The target is a bacterial PadR family transcriptional regulator.

Target sequence: MEDLERQLKRGTLEMILLHMLAEEPRYGYELVSQLDERTGGAFSMKEGTLYPVLYRLEDRGLIEAEWSQPQRGVPRKYYRRTDAGTRHLEELRAQWSAFVDSVERLLASSGPARASDRSD

Starting minibinder: QNEEDEDDEDAEELLEILKKKKKDGLEMIKMMKEKGFDKKEIMQTAEYLIDEFQAVAESVDDEEVSKKIREMAKELAKKIEKILEEEDE

The two are predicted to dock like this:
């Protein structure tokens, strides 16, 4: 049985990656380190976990990879968000907000558990 | 019909995507050769490509899928070696 945190990471990773790639184009390793730093370790993960998500986003046209042309060294792949990726992020954020609101509303309506608590 | 279980569908999608990335990687290697990068430079980019496949294979829970991804990485490495040998011939 997977814990809740792992499942939430799986369900939100596309949205988070699209958000971070809107800030600026990034190499894959930068995404891993930035996720770790900005969440205080809550989204710590191996690069290998991230690549399949990036590849799916790229295959769907939501991001694109470009090869850097550094002054020294060799080309290396970095990612940036497309216009389609921007629209998809907006959809994902709306879906996330609606889902969170629905869950919170339900939990609030379950509040009378204390009123019915008779310590049996 | 649409009765594939979720794990099988995810594995098939991942493998299909990786086949595309292998092809894209090989095209980048050929382009570097055409643009006059030397073998050492080409191998550095090749290492990035192969390391990505290995990292994915290490992170996948299904051992059969992991093995298929490692085979893709080996095939990629062999094809890159062949491309570099053709330069010498």
């Amino acid at each position: 049985m997977e814990d809740l945190e792992r499942q939430l990471k799986r369900g939100t990773l596309e949205m988070i990656l699209l958000h971070m790639l809107a800030e600026e184009p990034r190499y894959g390793y930068e995404l891993v380190s930035q996720l770790d730093e900005r969440t205080g370790g809550a989204f710590s993960m191996k690069e290998g976990t991230l690549y399949p998500v990036l590849y799916r986003l790229e295959d769907r046209g939501l991001i694109e990879a470009e090869w850097s042309q550094p002054q020294r060294g060799v080309p290396r792949k970095y990612y940036r968000r497309t216009d389609a990726g921007t629209r998809h992020l907006e959809e994902l954020r709306a879906q996330w907000s609606a889902f969170v609101d629905s869950v919170e509303r339900l939990l609030a309506s379950s509040g009378p558990a204390r009123a019915s608590d008779r310590s049996d | 019909q649409n009765e594939e279980d979720e794990d099988d569908e995810d594995a098939e999608e991942l493998l299909e995507i990786l086949k595309k990335k292998k092809k894209d990687g090989l095209e980048m290697i050929k382009m570097m050769k055409e643009k006059g990068f030397d073998k050492k430079e080409i191998m550095q980019t090749a290492e990035y490509l192969i390391d990505e496949f290995q990292a994915v294979a290490e992170s996948v829970d299904d051992e059969e899928v992991s093995k298929k991804i490692r085979e893709m990485a080996k095939e990629l490495a062999k094809k890159i070696e062949k491309i570099l040998e053709e330069e010498d011939e």

All structures and binding effects here are computed predictions, untested by experiment.

## Mutant 1

How does the binder fare with I17S/M28F/V56M? It ranks far lower than the parent sequence, here the starting design. In the parent's first helix, Ile17 rests against target Tyr55 and Arg56, and Met28 against target Trp67. In its second, Val56 meets target Tyr51 and Pro52. All three nonpolar contacts are altered together, and no reliable binding pose emerges.

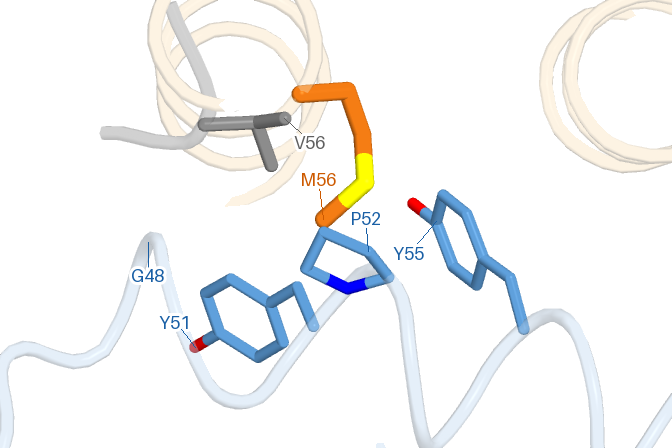
V56M near target Tyr51 and Pro52, with the old side chain gray, the new one orange and target residues blue. In every panel, a dashed line is a polar contact in that particular model; a bond that most other predictions lack is treated as absent in the text.

## Mutant 2

What does I17N/E52R do? It is expected to hurt greatly, and its placement is uncertain. Binder Glu52 normally touches target Tyr51, hydrogen-bonds to Tyr55 and forms a salt bridge with Lys77. Arginine might repel that lysine, while asparagine makes the binder's nonpolar position 17 polar.

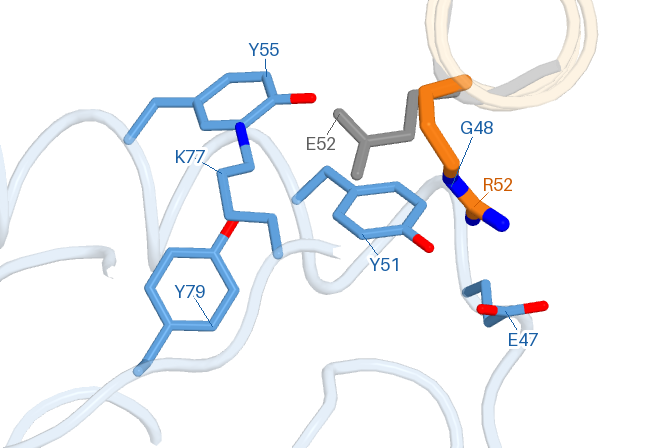
E52R, laid onto the parent's pose, near target Tyr51, Tyr55 and Lys77.

## Mutant 3

Where does E13L/M32H/V56A rank? Far below the parent, with no dependable pose. The binder's first-helix Glu13 and Met32 had touched target Arg56 and Pro75, respectively. Alanine at binder position 56 may also leave a gap over target Pro52, but no swap can be singled out.

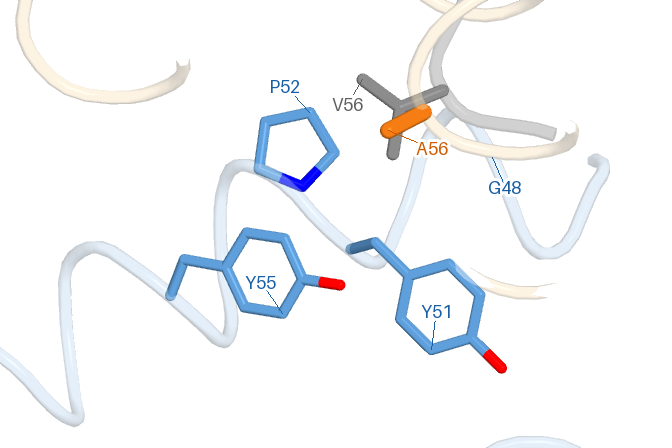
V56A near target Tyr51 and Pro52.

## Mutant 4

How does E13N/L14V/K21Y compare? It is far inferior by the score and cannot be placed reliably. Along the first helix, it removes Glu13's charge beside target Arg56 and shortens Leu14, which covers target Pro52. It also replaces Lys21, which lies against target Tyr55 and pairs with Glu58.

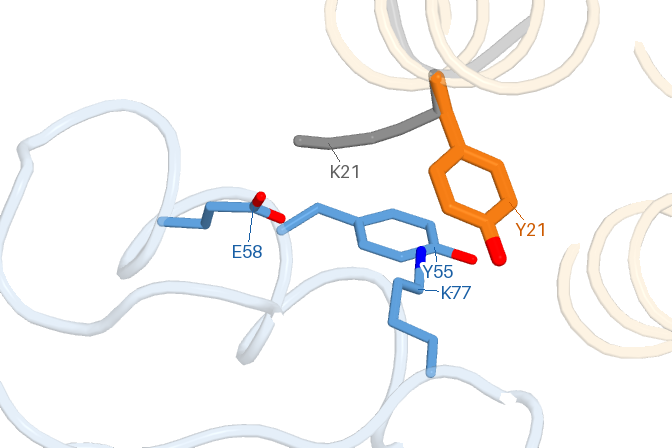
K21Y, laid onto the parent's pose, near target Tyr55, Glu58 and Lys77.

## Mutant 5

What follows from Y48Q/E52I? The rank is about unchanged, and the parent stays. Binder Tyr48 lay against target Arg76, which glutamine only grazes. Binder Ile52 keeps the contact with target Tyr51 but cannot make glutamate's polar bonds, and binder Val56 loses touch with that tyrosine. Those polar bonds therefore seem dispensable.

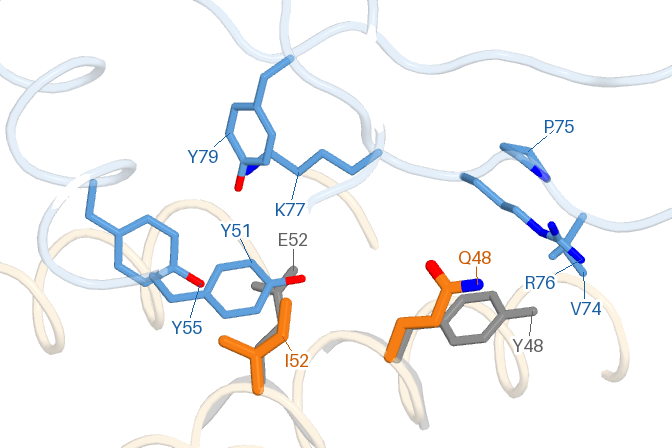
Y48Q/E52I near target Tyr51, Tyr55, Arg76 and Lys77.

## Mutant 6

What is the effect of E13L/E41K? Binding is less likely, by the model, and the pose is uncertain. Binder Glu13 bordered target Arg56, and second-helix Glu41 touched target Val74. Losing two acids may be unfavorable against a face rich in arginine and lysine.

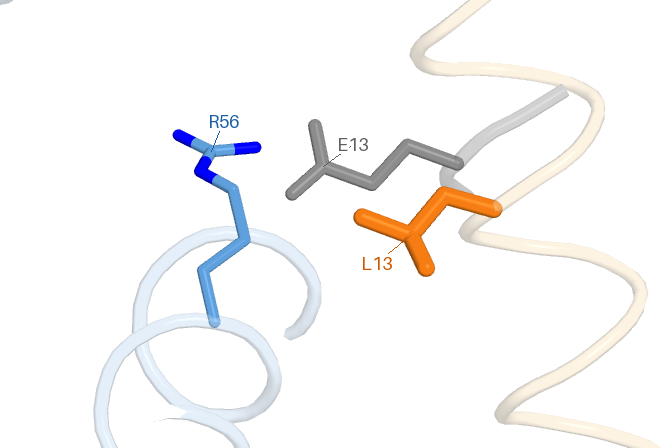
E13L near target Arg56.

## Mutant 7

How does E52L fare alone? It ranks much lower, with no trustworthy pose. Leucine gives up the bonds to target Tyr55 and Lys77, but so did isoleucine in mutant 5. Side-chain shape or the accompanying Y48Q may make the difference; the contacts do not settle it.

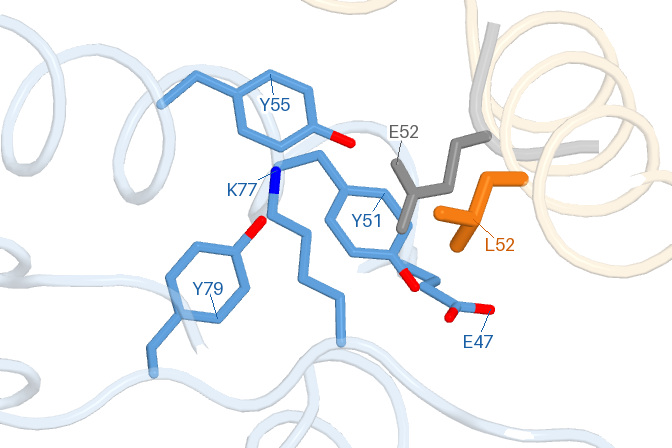
E52L near target Tyr51, Tyr55 and Lys77.

## Mutant 8

What about A55S/E89Q? The pair is inferior by the score. Binder Ala55, in the second helix, only brushed target Gly48 and Tyr51. Serine presses against Tyr51, the binder shifts, and its Ser59 loses a hydrogen bond to the Gly48 backbone. That rearrangement may explain the drop, since binder position 89 has no lasting target contact with either side chain.

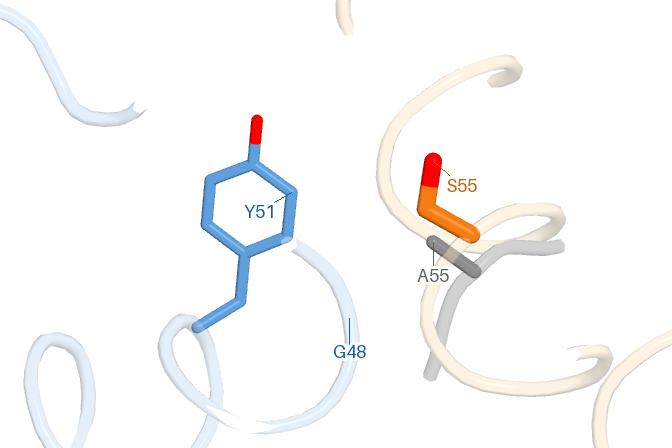
A55S near target Gly48 and Tyr51.

## Mutant 9

What happens with I17Y? This swap is expected to hurt badly, and no convincing pose is found. Binder Ile17 fits against target Tyr55 and Arg56, where a rigid ring may be too bulky.

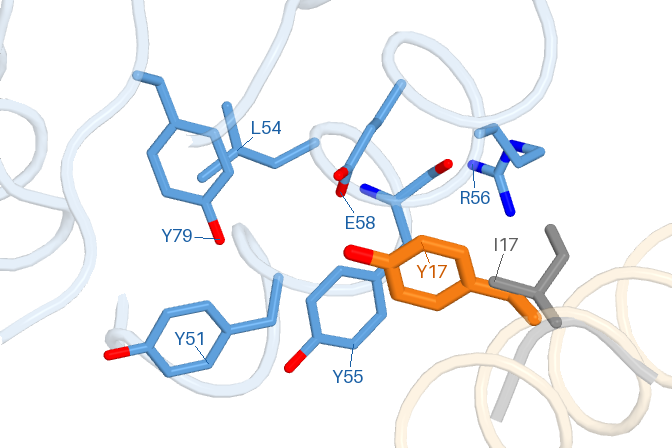
I17Y, laid onto the parent's pose, near target Tyr55 and Arg56.

## Mutant 10

And I17F? It ranks far lower, again without a reliable pose. Phenylalanine lacks tyrosine's hydroxyl, so the ring itself is probably what fits poorly against target Tyr55 and Arg56.

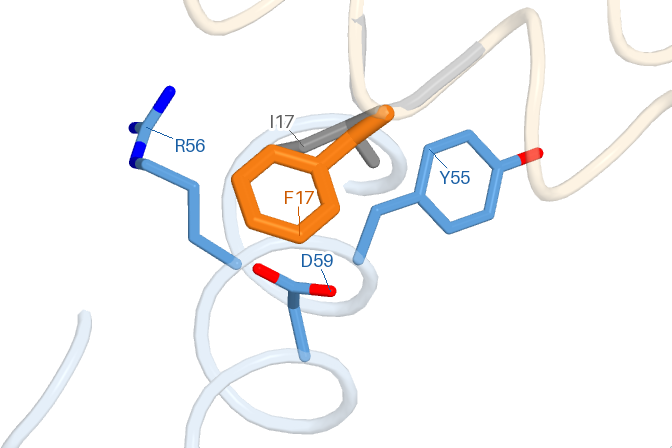
I17F, laid onto the parent's pose, near target Tyr55, Arg56 and Asp59.

## Mutant 11

What does V56I do alone? It scores about level with the parent and is not kept. One carbon larger than valine, isoleucine reaches target Gly48 and Tyr55 as well as Tyr51 and Pro52. Binder Glu52 meanwhile loses its salt bridge to target Lys77, perhaps offsetting the wider contact.

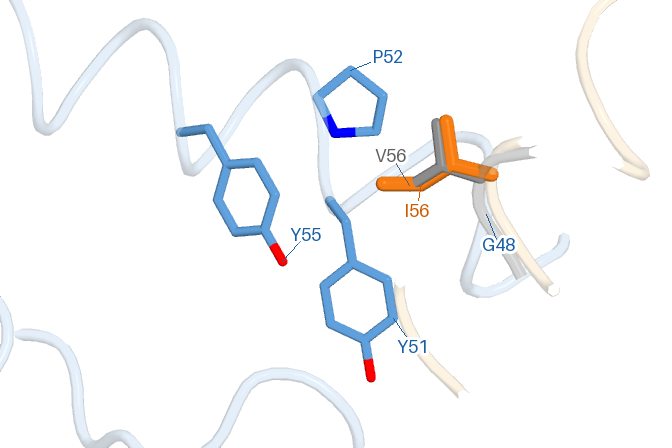
V56I near target Gly48, Tyr51, Pro52 and Tyr55.

## Mutant 12

How does L18D/Y48L/V56I rank? Much lower, with its position on the target unresolved. V56I was neutral alone, so suspicion falls on the other swaps. Aspartate puts a charge where first-helix Leu18 covered target Tyr55, and leucine replaces the binder's ring against target Arg76.

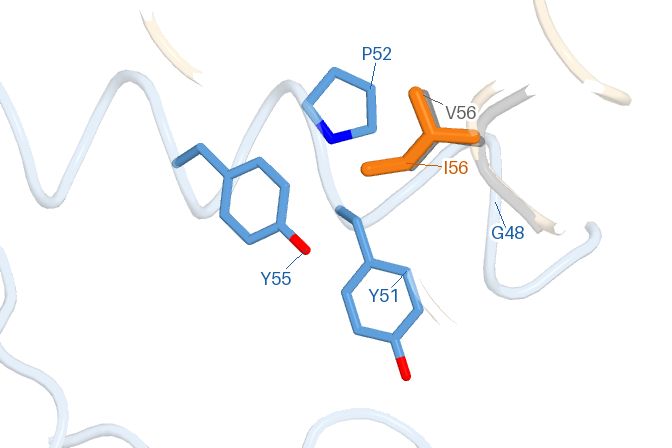
V56I, laid onto the parent's pose, near target Gly48, Tyr51, Pro52 and Tyr55.

## Mutant 13

What comes of M28Q/E52R? It is far less likely to bind, by the model, and has no credible pose. Glutamine offers target Trp67 a more polar partner than binder Met28 did, and arginine again brings positive charge toward target Lys77. Either could contribute.

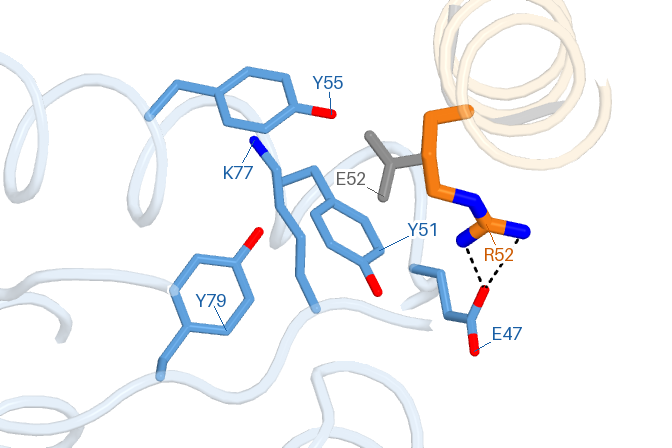
E52R near target Tyr51, Tyr55 and Lys77.

## Mutant 14

Where does E13Y/K21I stand? It ranks lower, and its pose is in doubt. The binder loses the acid beside target Arg56, and its Ile21 can make no polar bond to target Glu58. The two effects cannot be separated.

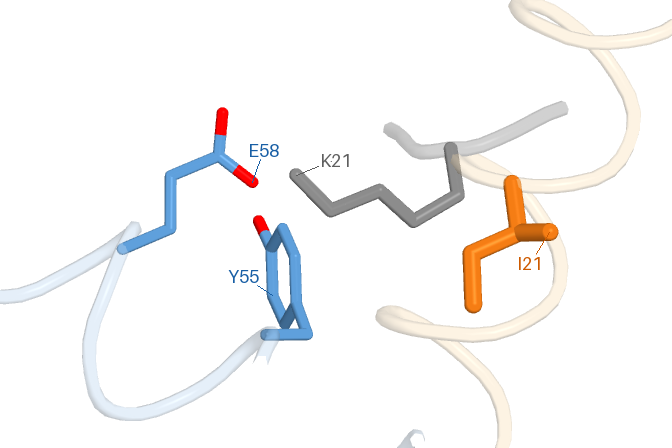
K21I near target Tyr55 and Glu58.

## Mutant 15

What does K21Q bring? It is superior by the score and becomes the parent sequence. Glutamine still lies against target Tyr55, but trades the salt bridge with Glu58 for hydrogen bonds to both Glu58 and Lys77. An amide can donate and accept hydrogen bonds, which probably suits a spot between opposite charges. The gain comes although binder Glu52 loses its bridge to Lys77 and binder Asp24 approaches the like-charged Glu58.

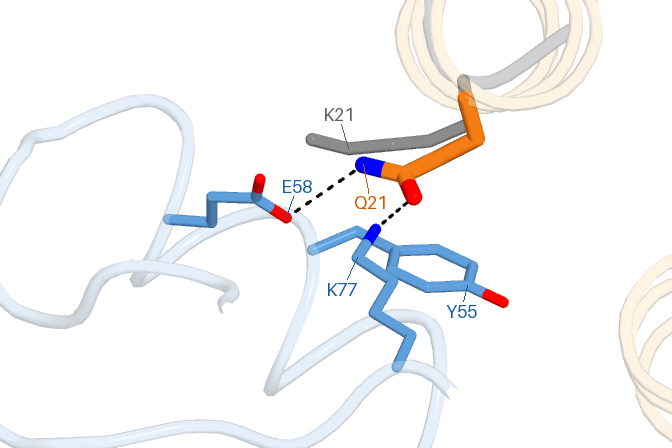
K21Q near target Tyr55, Glu58 and Lys77.

## Mutant 16

How does E52I/V56I fare on this parent? It ranks higher, and both swaps are carried forward. Binder Ile52 lies against target Tyr51 and Tyr55, replacing a hydrogen bond with nonpolar contact, while binder Ile56 adds target Gly48 to valine's contacts.

The binder's Asp24 now pairs with target Lys77 and is clear of Glu58. Its Ile17 reaches target Asp59 and its Tyr48 reaches target Trp67, though its Ser59 loses the backbone bond. Each swap appeared earlier in a neutral mutant, so the gain may depend on their pairing or on Gln21.

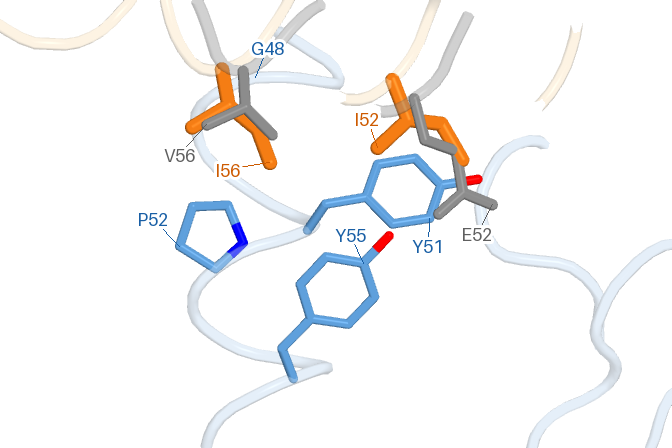
E52I/V56I near target Gly48, Tyr51, Pro52 and Tyr55.

## Mutant 17

What results from E3D/L14Q/D24P? The mutant is far inferior by the score. Binder position 3 has no stable target contact before or after, but Gln14 only skims target Pro52, which leucine covered. Binder Pro24 forfeits aspartate's hydrogen bond to target Trp67 and salt bridge to Lys77, and may also distort the first helix.

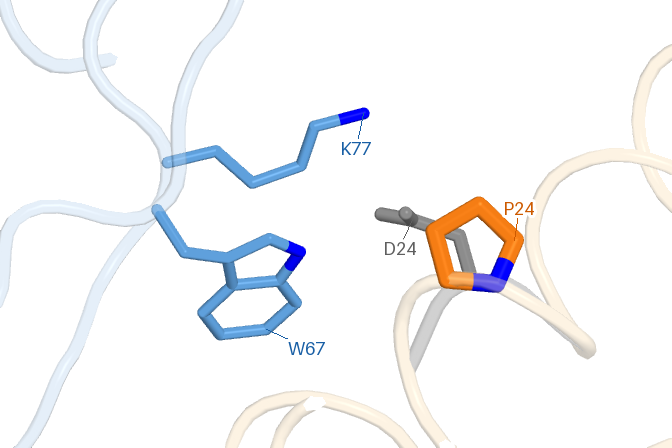
D24P near target Trp67 and Lys77.

## Mutant 18

How does I17L/Y48Q/A55S compare? It is more likely to bind, by the model, and becomes the parent sequence. Binder Leu17 keeps isoleucine's contacts with target Tyr55, Arg56 and Asp59. Binder Gln48 stays against target Arg76 but gives up tyrosine's contact with Trp67 and its bond to the Lys77 backbone. Binder Met32 gains target Val74, while binder Ile52 leaves target Tyr55.

Binder Ser55 now hydrogen-bonds to the backbone of target Gly48, unlike in mutant 8. That bond may help, but none of the three swaps is tested alone.

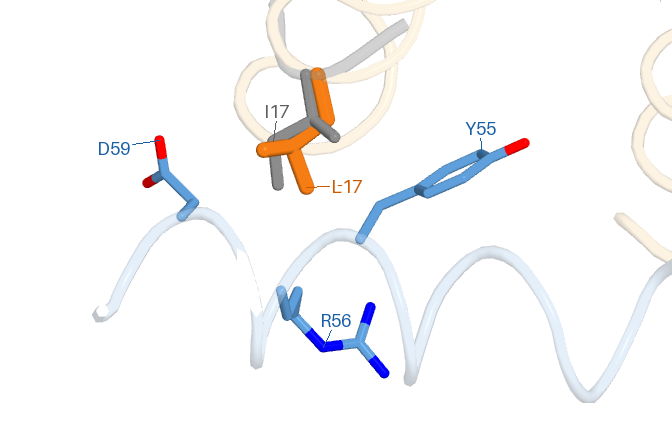
I17L near target Tyr55, Arg56 and Asp59.

## Mutant 19

What does K20D/D24A do? It is expected to hurt severely, so the parent stays. First-helix Lys20 formed a salt bridge with target Asp59, where aspartate now sets like charges together. Binder Ala24 loses the bonds to target Trp67 and Lys77, and binder Thr45 loses its bond to the target's Pro75 backbone. A new salt bridge from binder Asp61 to target Arg6 evidently does not compensate.

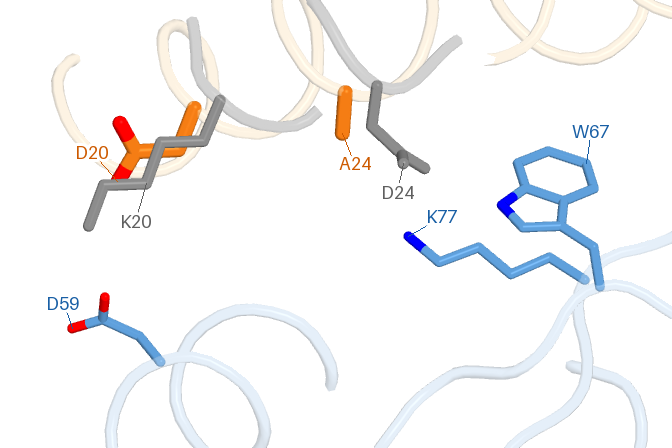
K20D/D24A near target Asp59, Trp67 and Lys77.

## What the target wants

The best design is mutant 18, carrying I17L/K21Q/Y48Q/E52I/A55S/V56I. It ranks far higher than the start, and its interface is predicted with confidence.

Final sequence: QNEEDEDDEDAEELLELLKKQKKDGLEMIKMMKEKGFDKKEIMQTAEQLIDIFQSIAESVDDEEVSKKIREMAKELAKKIEKILEEEDE

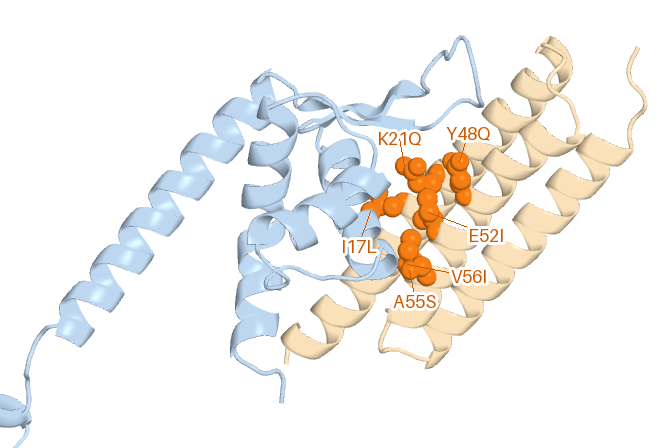
The final complex, with the target pale blue, the binder pale orange and side chains that differ from the start as orange spheres.

The predictions favor aliphatic side chains over the target helix bearing Tyr51, Pro52 and Tyr55: leucine at binder positions 14 and 18, leucine or isoleucine at 17, and isoleucines together at 52 and 56. The binder's Met28, Met32, Phe37 and Thr45 cover target Trp67 and the Val74–Pro75 loop, though their individual contributions are untested.

Around this core, the model favors matched polar groups: binder Lys20 opposite target Asp59, Gln21 between target Glu58 and Lys77, and Asp24 beside target Trp67 and Lys77. Binder Gln48 and Ser55 are supported only in the final combination.

The clearest things to avoid are aromatic rings at binder position 17 and, at least in the starting design, leucine at 52. Evidence from combined swaps also argues against arginine at 52, polar residues at 14, 17, 18 or 28, an acid at 20, and replacing Glu13 or Asp24.